Mutations in a minibinder against gelsolin-like protein 2

The target was gelsolin-like protein 2 from Saccostrea cucullata.

Target sequence: MNSLPGILLNAAVVYTRDHEFYHALTEDDVPDEAENMKPKDLTVELFRLSDASGNLTFKVEKSGSVSTSDLDSKDVFIVDTKKDVFVWIGLETSVAERKNAITYAHKYLQKTDHPLLSVTCLSEGKHDRQIRMALSA

Starting binder sequence: SSRRRRRDEIERAIRIIRFLLKVLRPRMQRLYRRIRRNPGGGDNRRLRRRLNRLLRIYIELLQILFELQ

Predicted structure:
């Protein structure tokens, strides 16, 4: 594993000076009229990302009322609350599930009418209060 | 102590990454809205390339942020 300070220094230096990141931020900064990108359908949706079958599968698990009892320690879940998106990582998840979680969440979001809602990763045990608050709102 | 110094570096890194994510999001939103507003527009290939570049950076930063938890 790369050292943490080295990863951060590299990202900060490379992205903020002459790298593609800096140029991408400055090239197309023409003001645009604000447009509402709020979703039309506000139904909460729960997705399960699992490799229990031998391959990664991404499926709707539940729609409507979603609670923490719907979250299984063995898999990753994506919760689209239509205000925010949460990626919840169970304690017994595989490496493949954890590594692919954020990518699957964004691939899903690109197909929606709210593709750039905030995505927050939460771990079972570590962020139990935060996921409870997110589901009860 | 070296433990405190390391924790301070992690917290600073988290703050930097969160700032970069905050800067990226509105720019990606603008690109996305411009593409959706004019689906047959002549500039959409350029806008999609820019959006894809920013999205790759955004996903990488989110992954690093998650690993720092």

All structures and binding effects were model predictions, and experiments might show something different.

The first design changed binder alanine 13 to leucine, arginine 25 to glycine, arginine 34 to phenylalanine and arginine 56 to aspartate. Predicted affinity decreased, and the starting binder remained the current lead. Ala13 had rested against target Leu8, and Arg25 against target Ser118, but the variant could not be placed reliably. Glycine may have destabilized the first helix, although its effect was not isolated.

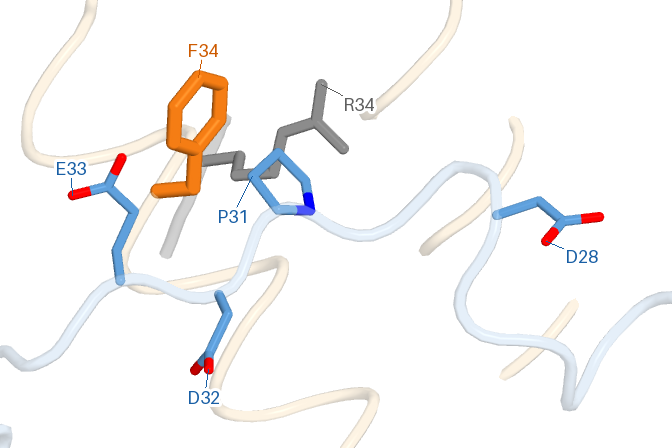
Arginine 34 to phenylalanine, with the old side chain gray, the new one orange and target Asp28, Pro31, Asp32 and Glu33 blue. Only one of the repeated predictions is pictured each time, with dashes for its possible hydrogen bonds; the description keeps to bonds found in a majority of the models.

Mutating arginine 37 to histidine and leucine 47 to asparagine was predicted to be tolerated, without gain, and neither was kept. Arg37's salt bridges to target Asp32 and Glu35 disappeared, while position 47 made no steady contact in either form. Those charge pairs therefore seemed dispensable.

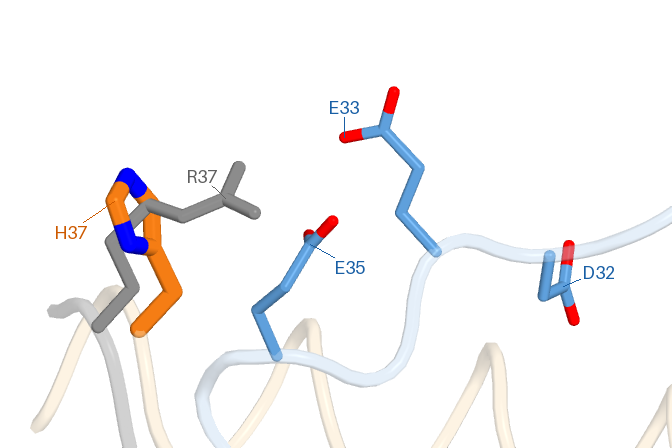
Arginine 37 to histidine, beside target Asp32, Glu33 and Glu35.

With tyrosine 58 to arginine, in the second helix, predicted affinity increased, and this design became the current lead. The tyrosine had lain against target His106, whereas arginine hydrogen-bonded to the backbone of target Leu117. A long, flexible donor probably suited this site because it could reach a main-chain carbonyl.

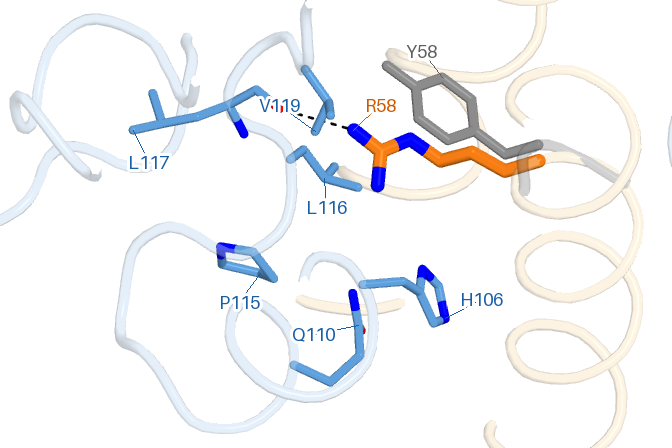
Tyrosine 58 to arginine, near target His106, Pro115 and Leu117.

Changing arginine 36 to tyrosine and leucine 55 to methionine was predicted to be damaging, and the lead stood. Arg36 had only grazed the target around Pro115, while Leu55 had sat against target His106 and Gln110. No dependable model of the new complex emerged, so the cause remained unresolved.

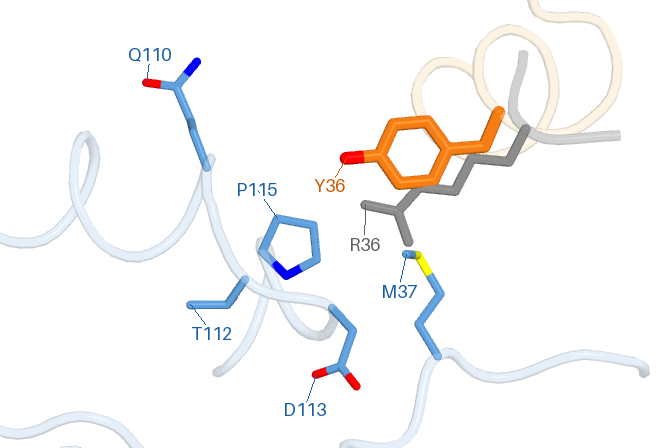
Arginine 36 to tyrosine, near target Met37, Thr112, Asp113 and Pro115.

The next design paired arginine 27 to tyrosine with glutamate 60 to alanine. Predicted affinity increased greatly, and both were carried forward. Tyr27 kept contact with target Ala24 but not Leu25, and Ala60 gave up the glutamate's contact with target Val14. Elsewhere, binder Arg36 met target Pro115, and Arg53 formed a salt bridge with target Glu20. Removing charges from beside nonpolar residues may have helped, though neither mutation was tested alone.

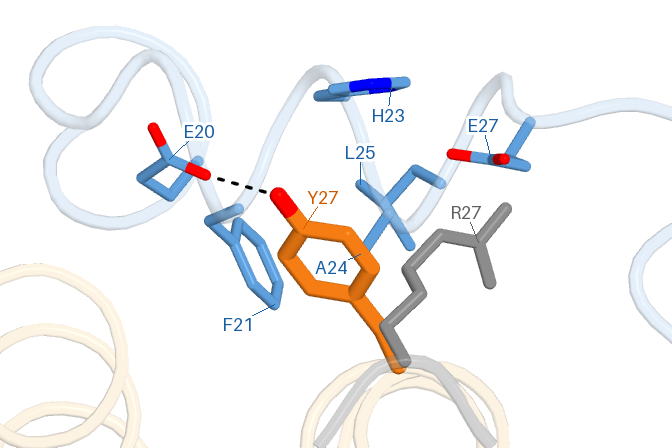
Arginine 27 to tyrosine, alongside target Phe21, Ala24 and Leu25.

Leucine 20 to methionine, with arginine 50 to asparagine, decreased predicted affinity and was set aside. Position 20 moved from target Phe21 and Leu25 to Tyr15. Position 50 exchanged its salt bridge with target Glu20 for a hydrogen bond, and binder Arg53 lost its bridge to the same residue. Either altered packing or weaker charge pairing could have been responsible.

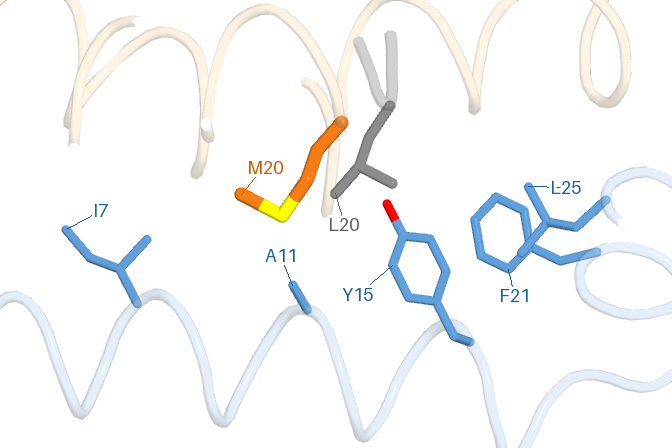
Leucine 20 to methionine, among target Tyr15, Phe21 and Leu25.

When glutamine 29 to asparagine was combined with tyrosine 32 to aspartate, predicted affinity decreased sharply, and the lead was retained. Tyr32 had nestled against target Met37, Pro115 and Leu116, whereas aspartate only brushed the last two. Asn29 still met target Leu116 and gained a hydrogen bond to target Asn36. The likelier problem was a short, charged side chain facing a nonpolar patch.

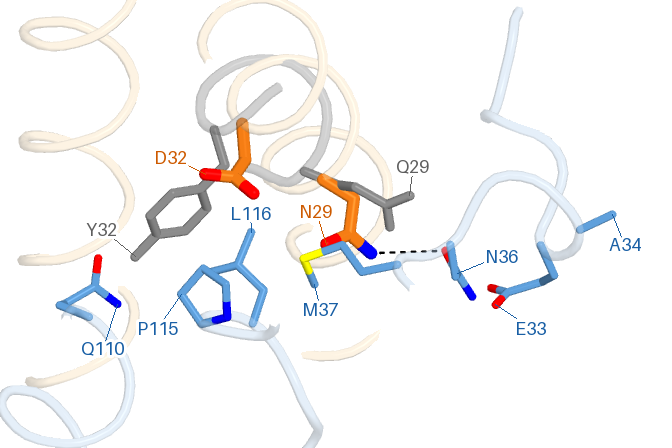
Glutamine 29 to asparagine and tyrosine 32 to aspartate, with target Asn36, Met37, Pro115 and Leu116.

On its own, arginine 33 to alanine was predicted to be damaging and was discarded. The shortened side chain lost contact with target Met37, and binder Arg36 lost its hydrogen bonds to the backbone of target Gln110 and Thr112. Arginine's length may have helped seat this end of the first helix.

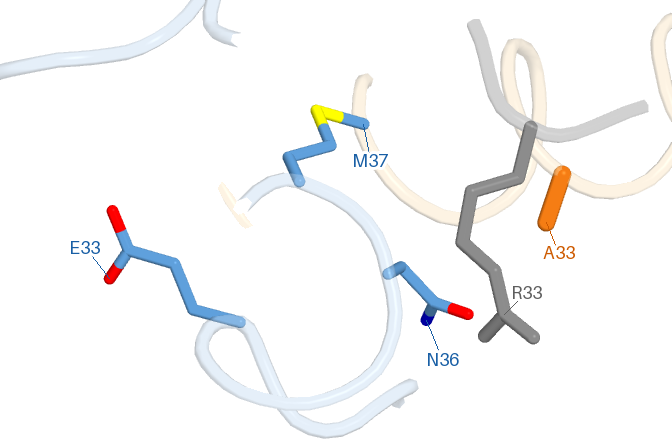
Arginine 33 to alanine, beside target Glu33, Asn36 and Met37.

Tyrosine 32 to aspartate returned, now with leucine 54 to histidine. A large decrease in predicted affinity left the lead unchanged. Asp32 scarcely reached the patch that tyrosine had covered, and position 54 moved from target Glu20 and Phe21 to Tyr15. Similar losses with different partners pointed toward the aspartate, without isolating it.

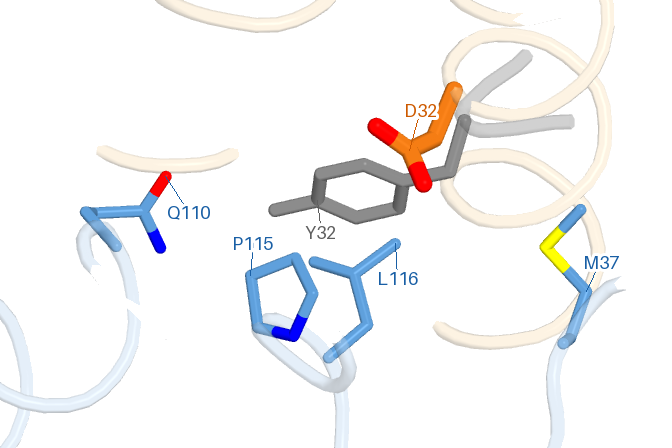
Tyrosine 32 to aspartate, facing target Met37, Pro115 and Leu116.

Another design changed tyrosine 27 to arginine, glutamine 29 to isoleucine, arginine 33 to alanine and asparagine 44 to glycine. Predicted affinity decreased, and the set was dropped. Ile29 added contacts with target Pro31, Glu33 and Ala34, but position 27 lost target Ala24, and position 33 traded target Met37 for Glu33. Position 44 stayed off the interface. Ala33, already unfavorable alone, plausibly contributed.

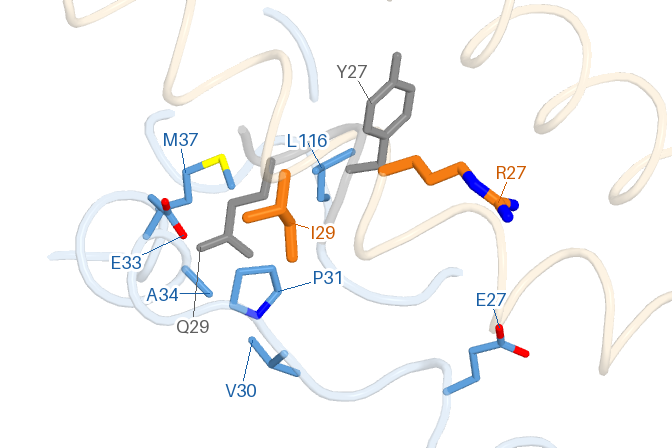
Glutamine 29 to isoleucine and tyrosine 27 to arginine, near target Pro31, Ala34, Met37 and Leu116.

Together, alanine 13 to phenylalanine and tyrosine 32 to histidine were predicted to be severely damaging, and neither was adopted. Phe13 settled against target Ile7 and Ala11, where alanine had made little contact. His32 kept target Met37 and Pro115 but lost Leu116, suggesting that a smaller, more polar ring covered this patch poorly.

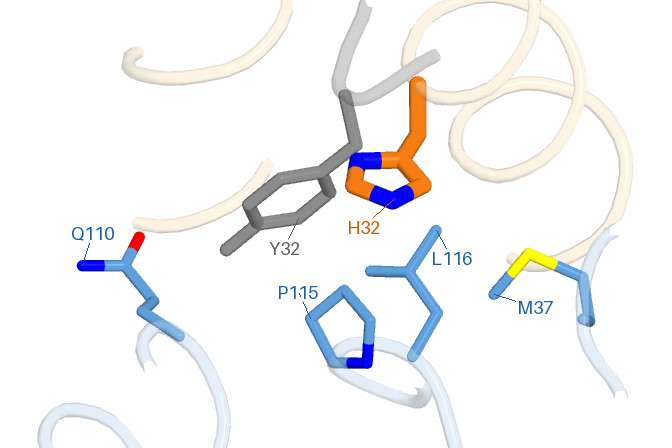
Tyrosine 32 to histidine, with target Met37, Pro115 and Leu116.

Leucine 20 to lysine, glutamine 29 to isoleucine, tyrosine 32 to phenylalanine and aspartate 43 to glutamate were then combined. Predicted affinity increased, making this the current lead. Phe32 retained target Met37, Pro115 and Leu116 and added Gln110, so the hydroxyl appeared unnecessary. Ile29 offered target Met37 and Leu116 a more hydrophobic neighbor, Lys20 kept target Phe21 but lost Leu25, and Glu43 made no steady contact. The whole binder also shifted, further obscuring each mutation's share.

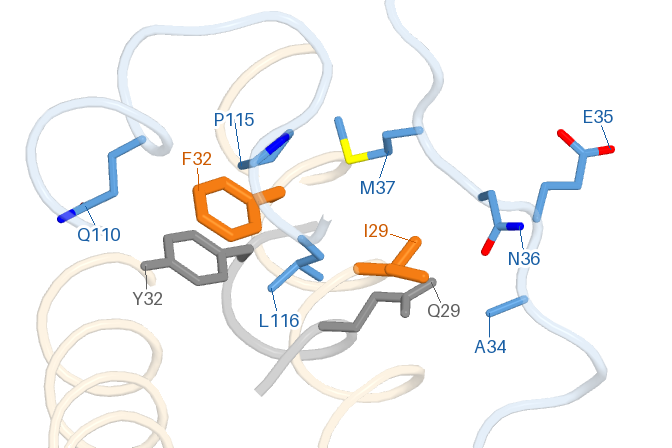
Glutamine 29 to isoleucine and tyrosine 32 to phenylalanine, beside target Met37, Gln110, Pro115 and Leu116.

Mutating isoleucine 29 to lysine and glutamate 67 to lysine decreased predicted affinity steeply, so the lead stayed. Ile29 had touched target Met37 and Leu116, while Glu67 had no regular partner. A charge may have been unwelcome against those nonpolar residues, but the variant's placement was too uncertain to tell.

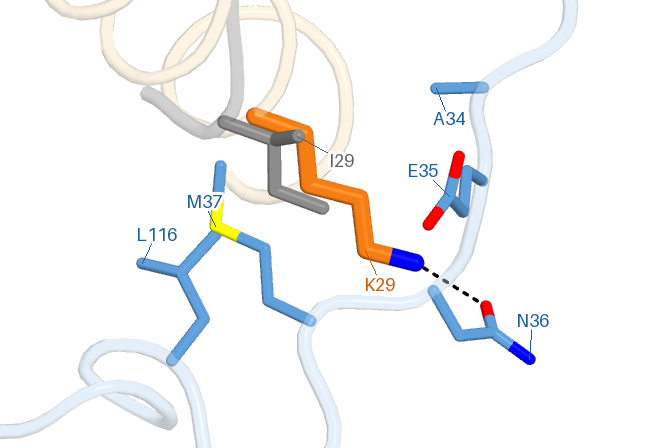
Isoleucine 29 to lysine, near target Asn36, Met37 and Leu116.

The following design carried arginine 6 to serine, arginine 30 to tyrosine, arginine 33 to histidine and leucine 55 to methionine. It was predicted to be highly damaging and was not pursued. In the lead, Arg30 hydrogen-bonded to the backbone of target Asp29, Arg33 formed a salt bridge with target Glu35, and Leu55 met target Gln110; Arg6 lay off the interface. Losing arginines beside the acidic loop may have mattered, though no trustworthy arrangement was obtained.

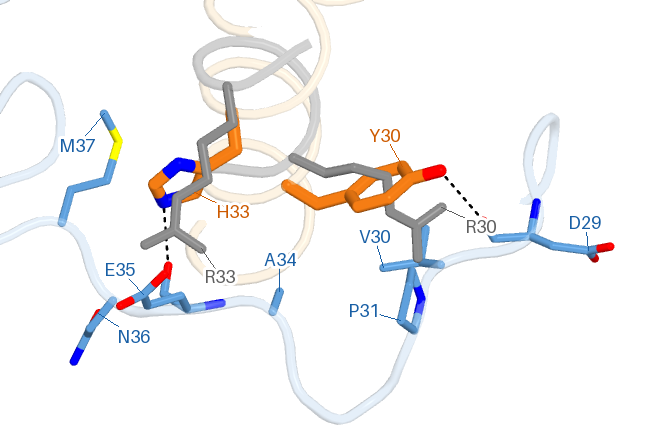
Arginine 30 to tyrosine and arginine 33 to histidine, along target Asp29, Pro31, Glu35 and Met37.

At the binder's C-terminus, glutamine 69 to leucine greatly decreased predicted affinity and was rejected. Gln69 had hydrogen-bonded through its own backbone to target Lys126. Leucine could in principle do likewise, so this contact did not explain the loss, and the variant's binding mode was uncertain.

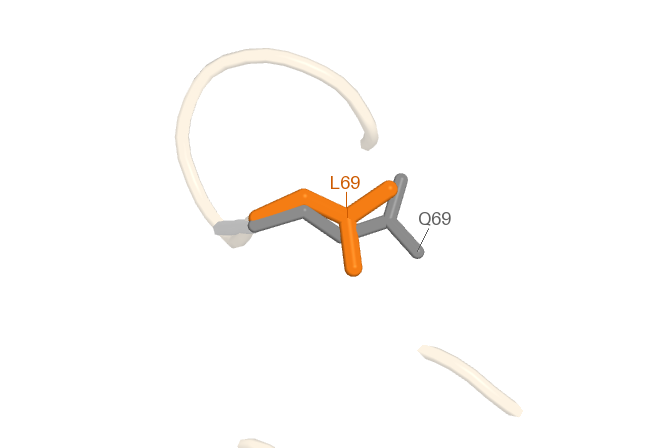
Glutamine 69 to leucine, overlaid on the earlier design's pose, with no target residue near enough to draw.

Glutamate 9 to arginine with phenylalanine 66 to valine was predicted to be advantageous, and the design became the current lead. Neither residue at position 9 engaged the target steadily. Phe66 had contacted target Ile89, Cys121, Leu122 and Ser123, whereas valine met Ile102 and Cys121. Binder Leu55 gained target His106, Leu62 gained target Cys121, and Arg58 hydrogen-bonded to the backbone of target Pro115. The smaller side chain perhaps let the second helix settle, although the charge reversal could also have contributed.

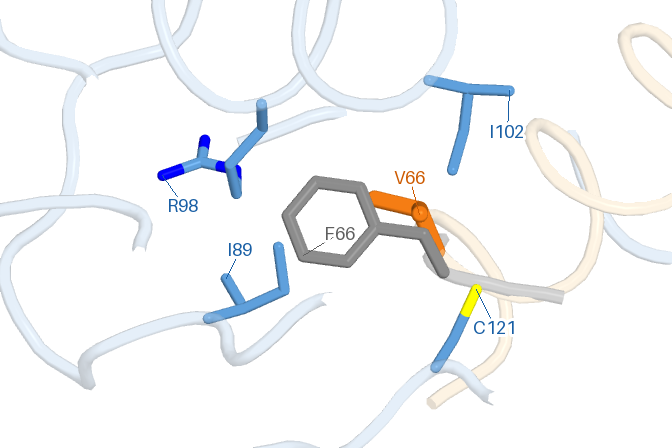
Phenylalanine 66 to valine, with the old binder overlaid on the new pose, near target Ile89, Arg98, Ile102 and Cys121.

Arginine 36 to lysine left predicted affinity essentially unchanged and was not retained. By then Arg36 only skimmed target Met37, and lysine made no lasting contact, consistent with a peripheral position accepting a similar charge.

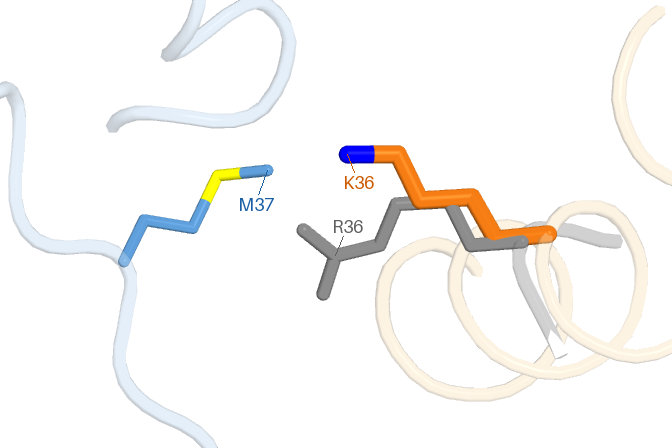
Arginine 36 to lysine, beside target Met37.

The best design overall thus carried the mutated residues Arg9, Lys20, Tyr27, Ile29, Phe32, Glu43, Arg58, Ala60 and Val66. Its predicted affinity was far above that of the starting binder, and its interface was modelled with confidence.

Final binder sequence: SSRRRRRDRIERAIRIIRFKLKVLRPYMIRLFRRIRRNPGGGENRRLRRRLNRLLRIRIALLQILVELQ

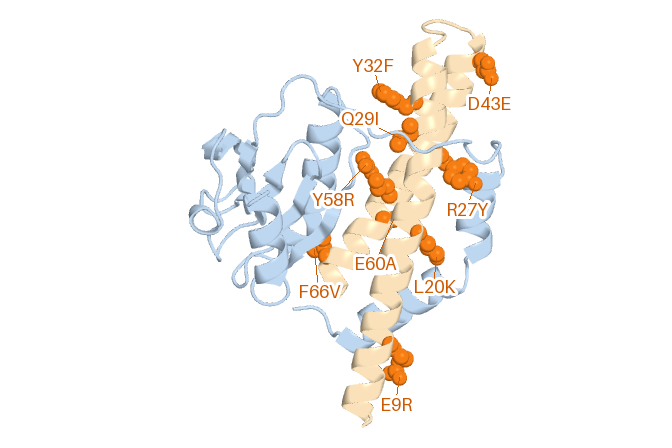
The final complex, with the target pale blue, the binder pale orange and side chains differing from the start as orange spheres.

Overall, the predictions favored a hydrophobic interface supported by long basic side chains. On the binder's first helix, this meant phenylalanine or tyrosine at position 32 against target Met37, Pro115 and Leu116, with Met28 and Ile29 also covering that leucine. Binder Val23, Leu24, Ile57 and Leu61 gathered around target Phe21, while Tyr27 met target Leu25 and Pro31. On the second helix, aliphatic residues at positions 55, 59, 62, 65 and 66 lined the target surface formed by Ile102, His106 and Cys121.

The clearest evidence, from single mutations, favored Arg58, which reached the backbone of target Pro115 and Leu117; Arg33, which paired with target Glu35; and Gln69, which in the final complex hydrogen-bonded to the backbone of target Cys121. The predictions argued against alanine at binder position 33 and leucine at 69. Less certainly, because other mutations accompanied them, they also disfavored aspartate or histidine at 32, lysine at 29 and methionine at 55.